Student: The target is the bacterial large ribosomal subunit protein bL28, and its sequence is
MSRKCAVTGKGVQTGNNVSHANNKSRRRWLPNLQETSLLSDTLGRMVRLRLSTNGIRTIEHKGGLDAALLDIPDARLNQDARRVKKQIQKAIEAKKATA
The starting binder is
DELARLVRELARARRSPRRFRRAAVRLIRELIRRGASTLSAIFIAFRRALRRSGLDPEFDERDFEAFYRYSRAIRRELQ

The two are predicted to dock like this:
Amino acid sequence: MSRKCAVTGKGVQTGNNVSHANNKSRRRWLPNLQETSLLSDTLGRMVRLRLSTNGIRTIEHKGGLDAALLDIPDARLNQDARRVKKQIQKAIEAKKATA
Amino acid sequence: DELARLVRELARARRSPRRFRRAAVRLIRELIRRGASTLSAIFIAFRRALRRSGLDPEFDERDFEAFYRYSRAIRRELQ
């Protein structure tokens, strides 16, 4: 359950074991990750992923979330991104089966 | 810049569903007029405009989902 950029593989190896004390971020050197809502036109919905600035620019450069996830190897994607990629692939295969 | 004006209007309209829809429609049509031909291109241009205006932190998931619904509706209308 690493919390890293979905598409660059950079991240923080910190669990989300939140205590009652506070909702603070960990006090470690962190990449600039932000929760970003991205469109998947293939899935017809918005997808939330934690992305660095570089991750966001990569997705934009590749022409959107669908194209980016299909182009990036699974080994570089975190678990959330791989799950979304699988859903996108399944939707594409379903479309191809009816073409 | 017209995009800067339109995104600021959209941000101000966030508390009113009717005003938000109207502002979103104007922005989406302007993005399409500038050459965004796919939903992905519309969203890329939208996020870039928000970043340039410093407004991206003000928008939450509900705002993006509403913008998506309006974008899809307008694209369907134009097909």
């Amino acid at each position: 359950m690493s919390r890293k950029c979905a598409v660059t593989g950079k991240g923080v190896q910190t669990g989300n074991n939140v205590s009652h004390a506070n909702n603070k971020s960990r006090r470690r050197w962190l990449p600039n990750l932000q929760e970003t809502s991205l469109l998947s036109d293939t899935l017809g919905r918005m997808v939330r992923l934690r992305l660095s600035t570089n991750g966001i620019r990569t997705i934009e450069h590749k022409g959107g979330l669908d194209a980016a996830l299909l182009d990036i190897p699974d080994a570089r994607l975190n678990q959330d991104a791989r799950r979304v990629k699988k859903q996108i692939q399944k939707a594409i295969e379903a479309k191809k089966a009816t073409a | 810049d017209e995009l800067a004006r339109l995104v600021r209007e959209l941000a101000r309209a966030r508390r009113s569903p009717r005003r938000f829809r109207r502002a979103a429609v104007r922005l989406i049509r302007e993005l399409i007029r500038r050459g965004a031909s796919t939903l992905s291109a519309i969203f890329i241009a939208f996020r870039r405009a928000l970043r340039r205006s410093g407004l991206d932190p003000e928008f939450d998931e509900r705002d993006f989902e509403a913008f998506y619904r309006y974008s899809r509706a307008i694209r369907r209308e134009l097909q």
Tutor: Everything said here about structure and binding, better or worse, is a model's prediction and not an observation.

Student: The first change is I44F. What does I44 do before it?
Tutor: I44 sits on the binder's third helix and packs on the target's E60 and G63. With F44, the design is a poorer predicted binder, so I44 stays. The larger ring leaves E60 and G63 and packs on the target's L38, I59 and G64 instead. Nearby, the binder's R47 loses its H-bond to the backbone of target S37, and that may be the cost of fitting the ring.

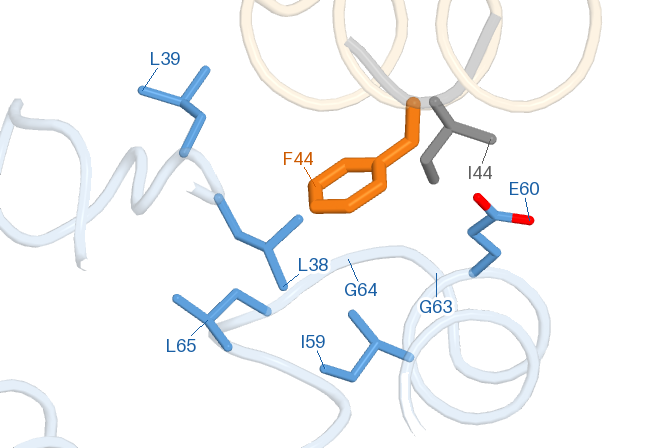
Close-up of I44F, old side chain gray and new one orange, with target residues L38, L39, I59, E60, G63, G64 and L65 in blue. Throughout, dashed lines are the polar contacts of just the one model drawn; the description keeps to bonds found in a majority of the models.

Student: Next is F64Q, on the fourth helix. What does the phenylalanine touch?
Tutor: F64 packs on S37, in one of the target's strands. Predicted affinity decreases with Q64, and the running best is still the starting design. The model doesn't place the glutamine's contacts with any confidence. A likely reason is that glutamine is polar and has no aromatic ring to lay against the strand.

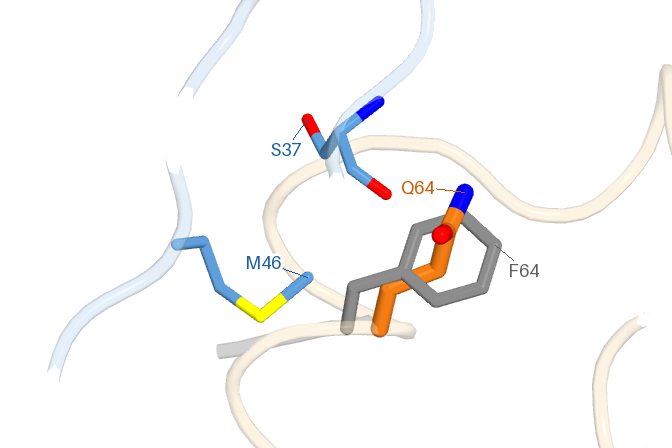
Close-up of F64Q with target residues S37 and M46.

Student: Now Y68R, one turn further along that helix. What is at stake there?
Tutor: Quite a lot: Y68 packs on the target's L39, G44 and M46, and its side chain H-bonds to the backbone of G44. The arginine version is expected to be a much weaker binder, so Y68 is kept. No reliable position emerges for R68. Arginine is long and charged, with no aromatic ring, so it probably can't replace tyrosine's mix of packing and H-bonding.

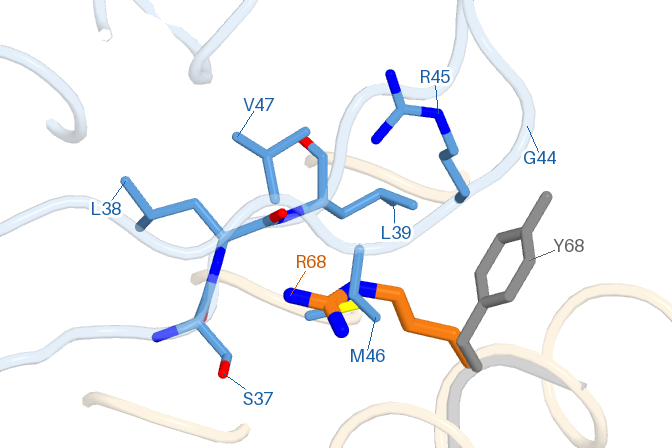
Close-up of Y68R, the variant laid onto the earlier design's pose, with target residues S37, L38, L39, G44, R45, M46 and V47.

Student: The next change returns to position 44, with I44Y. The old residue is still the isoleucine on E60 and G63?
Tutor: Yes, the same contacts as before. This time predicted affinity is essentially unchanged, and the running best keeps I44. Y44 packs on the target's L38, I59 and G64, just as F44 does, but its side chain also H-bonds to the backbone of target L39. That extra bond, which phenylalanine can't make, may offset what the bulkier ring costs.

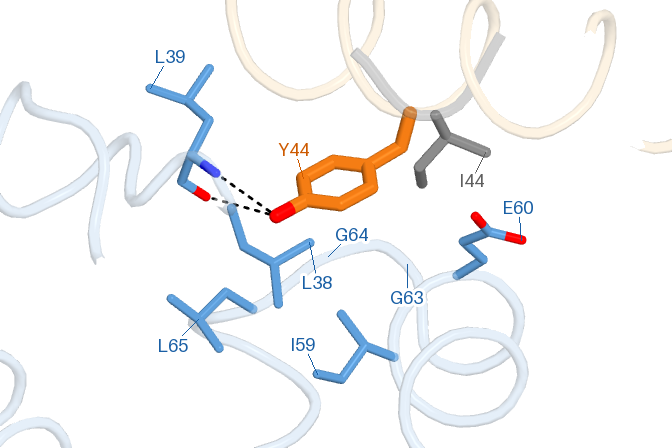
Close-up of I44Y with target residues L38, L39, I59, E60, G63, G64 and L65.

Student: Then R47A, also on the third helix. What does R47 contribute?
Tutor: Its side chain H-bonds to the backbone of target S37. Without it, predicted affinity is far lower, and R47 stays. A47 has no clearly defined contact in the model. Alanine's short, nonpolar side chain cannot make that H-bond, which is the probable reason for the loss.

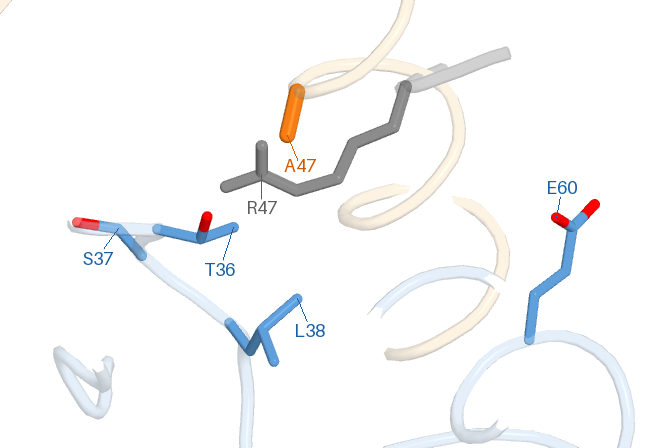
Close-up of R47A with target residues T36, S37, L38 and E60.

Student: E65K reverses a charge on the fourth helix. What is E65 touching?
Tutor: It packs on the target's M46. The lysine version is a better predicted binder, so K65 is carried forward into the running best. Oddly, K65 makes only light contact with M46. The clearer gain is next door, where the binder's E61 picks up an H-bond to target S37. That may help, but the contacts don't fully explain the improvement.

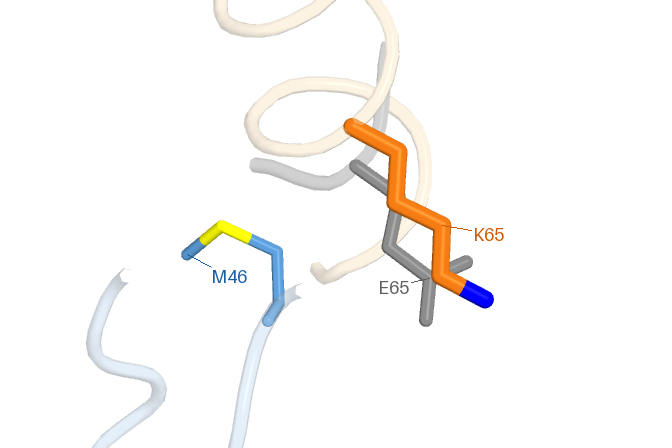
Close-up of E65K with target residue M46.

Student: With K65 in place, the next change is E61D. What does E61 do now?
Tutor: It H-bonds to the target's S37, and it both packs on and forms a salt bridge with the target's R48. Shortening it to aspartate gives a weaker predicted binder, so E61 remains. D61 keeps the H-bond and the salt bridge and packs on M46 instead of R48. Elsewhere, the binder's L39 loses its packing on D41, and Y68 loses its packing on G44. The charge is the same, so the shorter side chain may be what disturbs the fit.

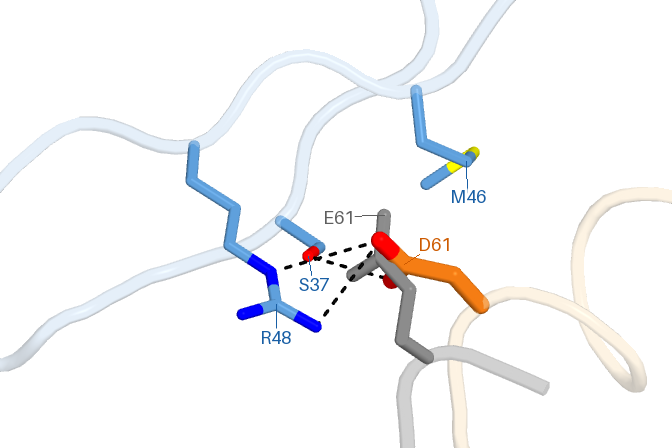
Close-up of E61D with target residues S37, M46 and R48.

Student: R51T comes next, on the third helix. What is R51's role?
Tutor: It forms a salt bridge with E60, on the target's helix. Predicted affinity drops sharply with threonine, and R51 stays. T51 shows no dependable contact. Threonine is short and uncharged, so the attraction to E60 is gone, and that is the likely cause.

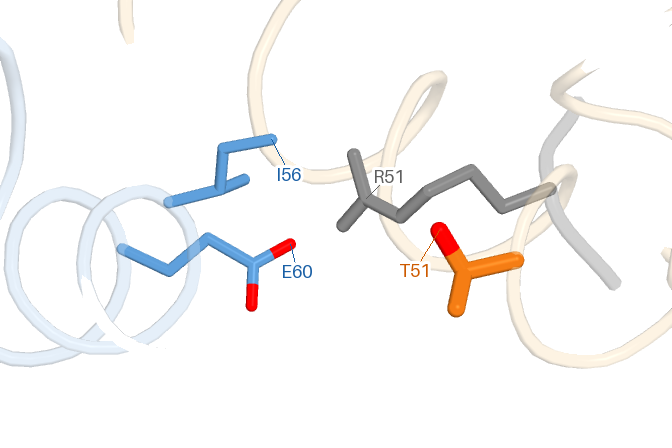
Close-up of R51T with target residues I56 and E60.

Student: Back to position 61, now with E61H. That gives up the negative charge facing R48, doesn't it?
Tutor: It does, along with the salt bridge; E61 also had its H-bond to S37 and its packing on R48. Even so, predicted affinity increases, and H61 joins K65 in the running best. H61 keeps the H-bond to S37 and packs on both M46 and R48. The binder's K65 now packs on M46 too, and Y68 H-bonds to the backbone of G44. Histidine's ring may offer a broader packing surface than either acid, which would make up for the lost salt bridge.

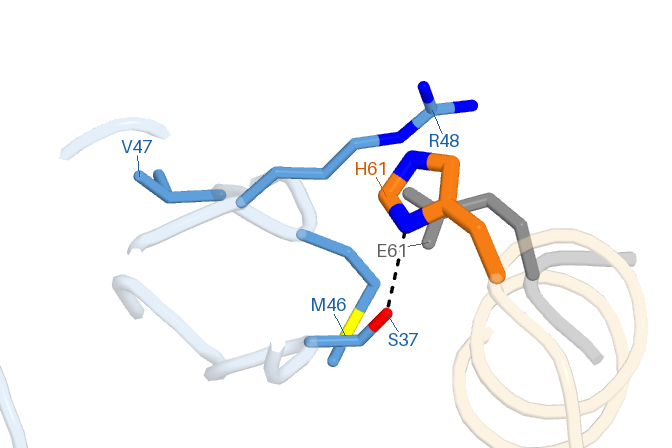
Close-up of E61H with target residues S37, M46, V47 and R48.

Student: What about R62A, right beside it?
Tutor: R62 has no steady contact with the target. The change leaves predicted affinity about where it was, and R62 is retained. A62 makes no steady contact either. Small shifts appear elsewhere, such as the binder's L39 packing on D41, but a side chain that doesn't reach the target probably has little to lose.

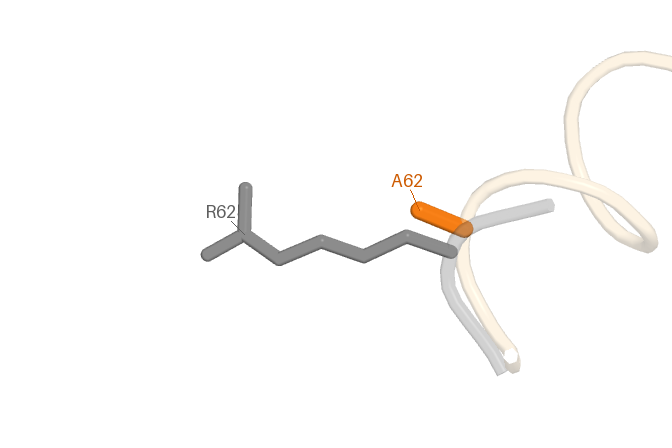
Close-up of R62A, where no target residue is close enough to be drawn.

Student: Next is L39N, which puts a polar residue on the third helix. What does the binder's L39 touch?
Tutor: Only lightly, the target's own L39 and D41. The asparagine version is expected to be a stronger binder, and N39 is carried forward with K65 and H61. N39 H-bonds to D41 and packs on it. Y68 shifts as well: it now H-bonds to D41 and packs on it, giving up its bond to G44's backbone and its packing on M46. A polar side chain suits the charged D41 better than leucine does, which plausibly explains the gain.

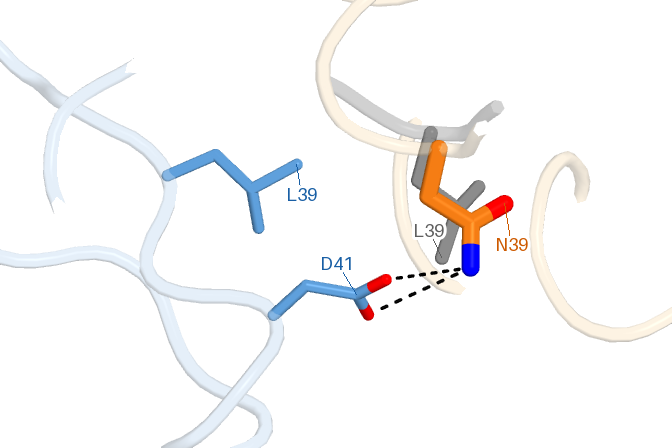
Close-up of L39N with target residues L39 and D41.

Student: The neighbour changes next, S40N. Does S40 do much?
Tutor: It makes slight contact with the target's L39, D41 and G63. With asparagine the design is a poorer predicted binder, so S40 stays. N40 makes the same slight contacts, and the binder's F43 even gains packing on L38. Nothing in these contacts accounts for the drop.

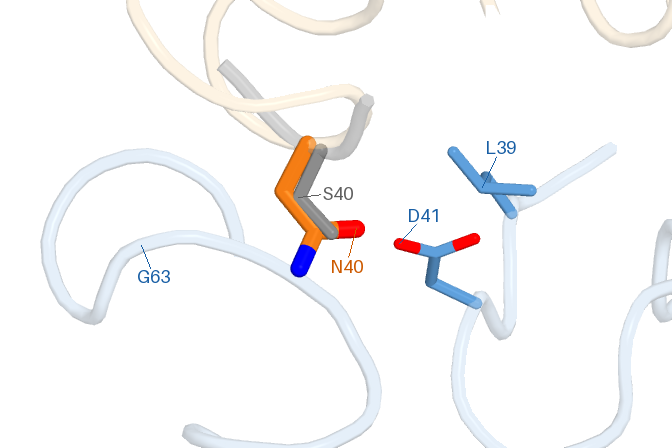
Close-up of S40N with target residues L39, D41 and G63.

Student: Y68H keeps a ring at position 68. What is Y68 doing in the running best?
Tutor: It packs on the target's L39, D41 and G44, and H-bonds to D41. Swapping in histidine makes predicted affinity much lower, and Y68 is kept. H68 packs on L39 and M46 but loses D41 and G44, while the binder's N39 stops packing on D41. The smaller ring may simply not cover the same ground.

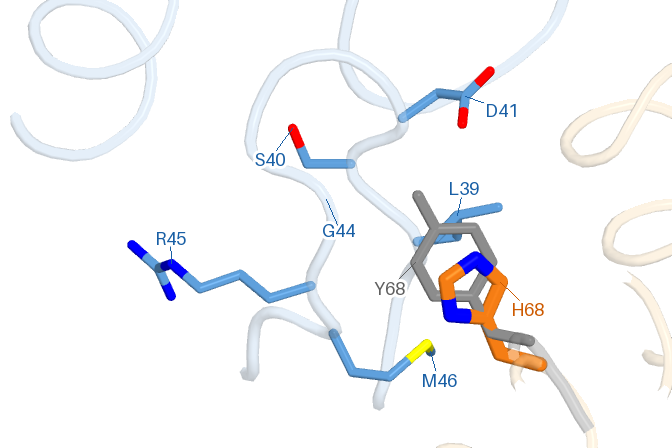
Close-up of Y68H with target residues L39, S40, D41, G44, R45 and M46.

Student: Now R48Y, on the third helix. What does the binder's R48 contribute?
Tutor: It packs on the target's E60 and forms a salt bridge with it. Tyrosine here gives a far weaker predicted binder, so R48 remains. The model has no settled placement for Y48. Tyrosine is neutral, so it can't replace arginine's charge attraction to E60, a likely reason for the large loss.

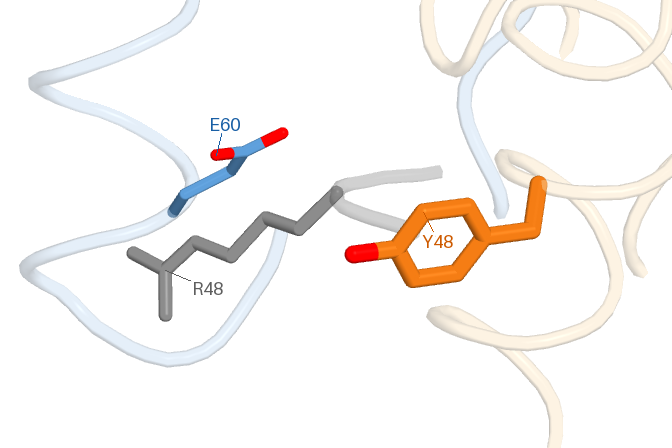
Close-up of R48Y, the variant laid onto the earlier design's pose, with target residue E60.

Student: N39G revisits a position already changed. What would glycine remove?
Tutor: The side chain that H-bonds to D41 and packs on it. Predicted affinity is lower with G39, and N39 stays. The binder's backbone at 39 still H-bonds to D41, and the binder's R75 gains a salt bridge with D41, yet Y68 no longer packs there. These new contacts apparently don't make up for the missing side chain.

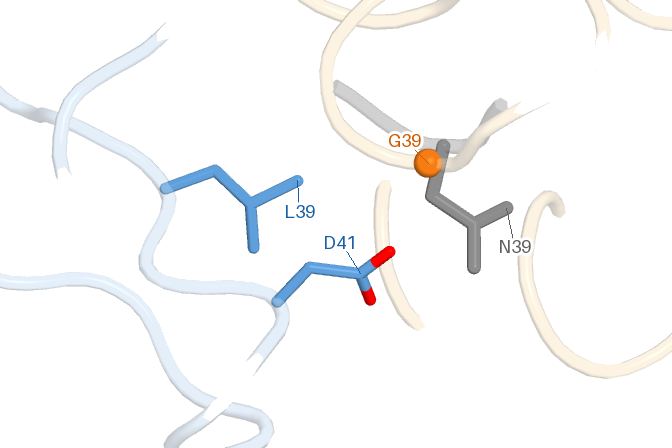
Close-up of N39G with target residues L39 and D41.

Student: And Y68N?
Tutor: Y68 is still the residue packing on L39, D41 and G44 and H-bonding to D41. Asparagine makes a weaker predicted binder, so the tyrosine stays. N68 packs on L39 and M46, without D41 or G44. The binder's R72 gains a salt bridge with D41, but that doesn't rescue the design. Asparagine is smaller and has no aromatic ring, which probably costs it packing.

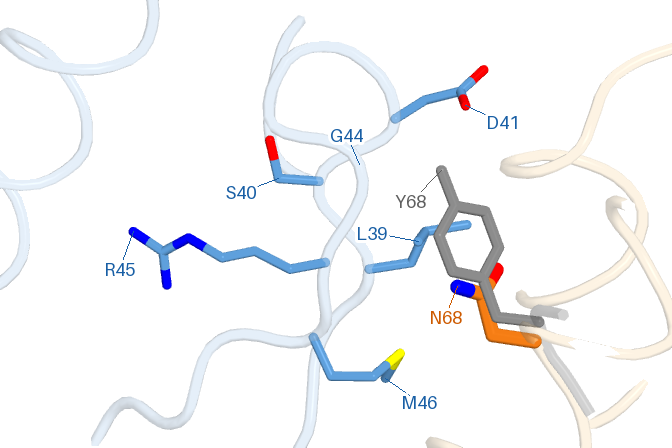
Close-up of Y68N with target residues L39, S40, D41, G44, R45 and M46.

Student: So which design comes out on top?
Tutor: The one carrying E65K/E61H/L39N, which is predicted to bind far better than the start. Its sequence is
DELARLVRELARARRSPRRFRRAAVRLIRELIRRGASTNSAIFIAFRRALRRSGLDPEFDHRDFKAFYRYSRAIRRELQ

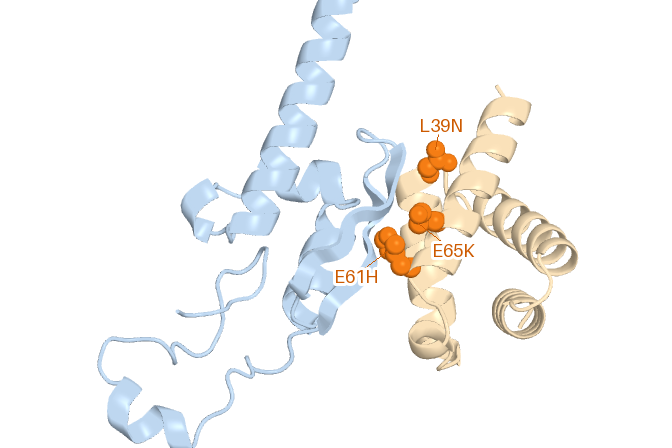
The whole final complex, target pale blue and binder pale orange, with the side chains that differ from the start as orange spheres.

Student: What does this target want from a binder, then?
Tutor: The predictions favor four things. First, positive charge facing E60: R48 and R51 both form salt bridges with it, and an uncharged replacement at either is predicted to cost a great deal. R47 matters as much, through its H-bond to the backbone of S37, though only alanine was tried there.

Second, a polar side chain at 39, beside D41. Asparagine is favored over both leucine and glycine.

Third, an aromatic ring at 64 and, above all, tyrosine at 68. Arginine, histidine and asparagine all do worse at 68, so neither a ring alone nor polarity alone is enough.

Fourth, near M46 and R48, histidine at 61 is favored over glutamate, and glutamate over aspartate. Lysine beats glutamate at 65, for reasons the contacts leave partly open.

Position 44 accepts isoleucine or tyrosine about equally, but phenylalanine is disfavored. Serine is preferred to asparagine at 40, without a clear reason, and 62 seems free to vary, at least to alanine. F43 packs on L39 and M46 but was never changed, so its importance is untested.

What to avoid, then, is losing the arginines around E60 and S37, trading away Y68, or putting a greasy side chain against D41.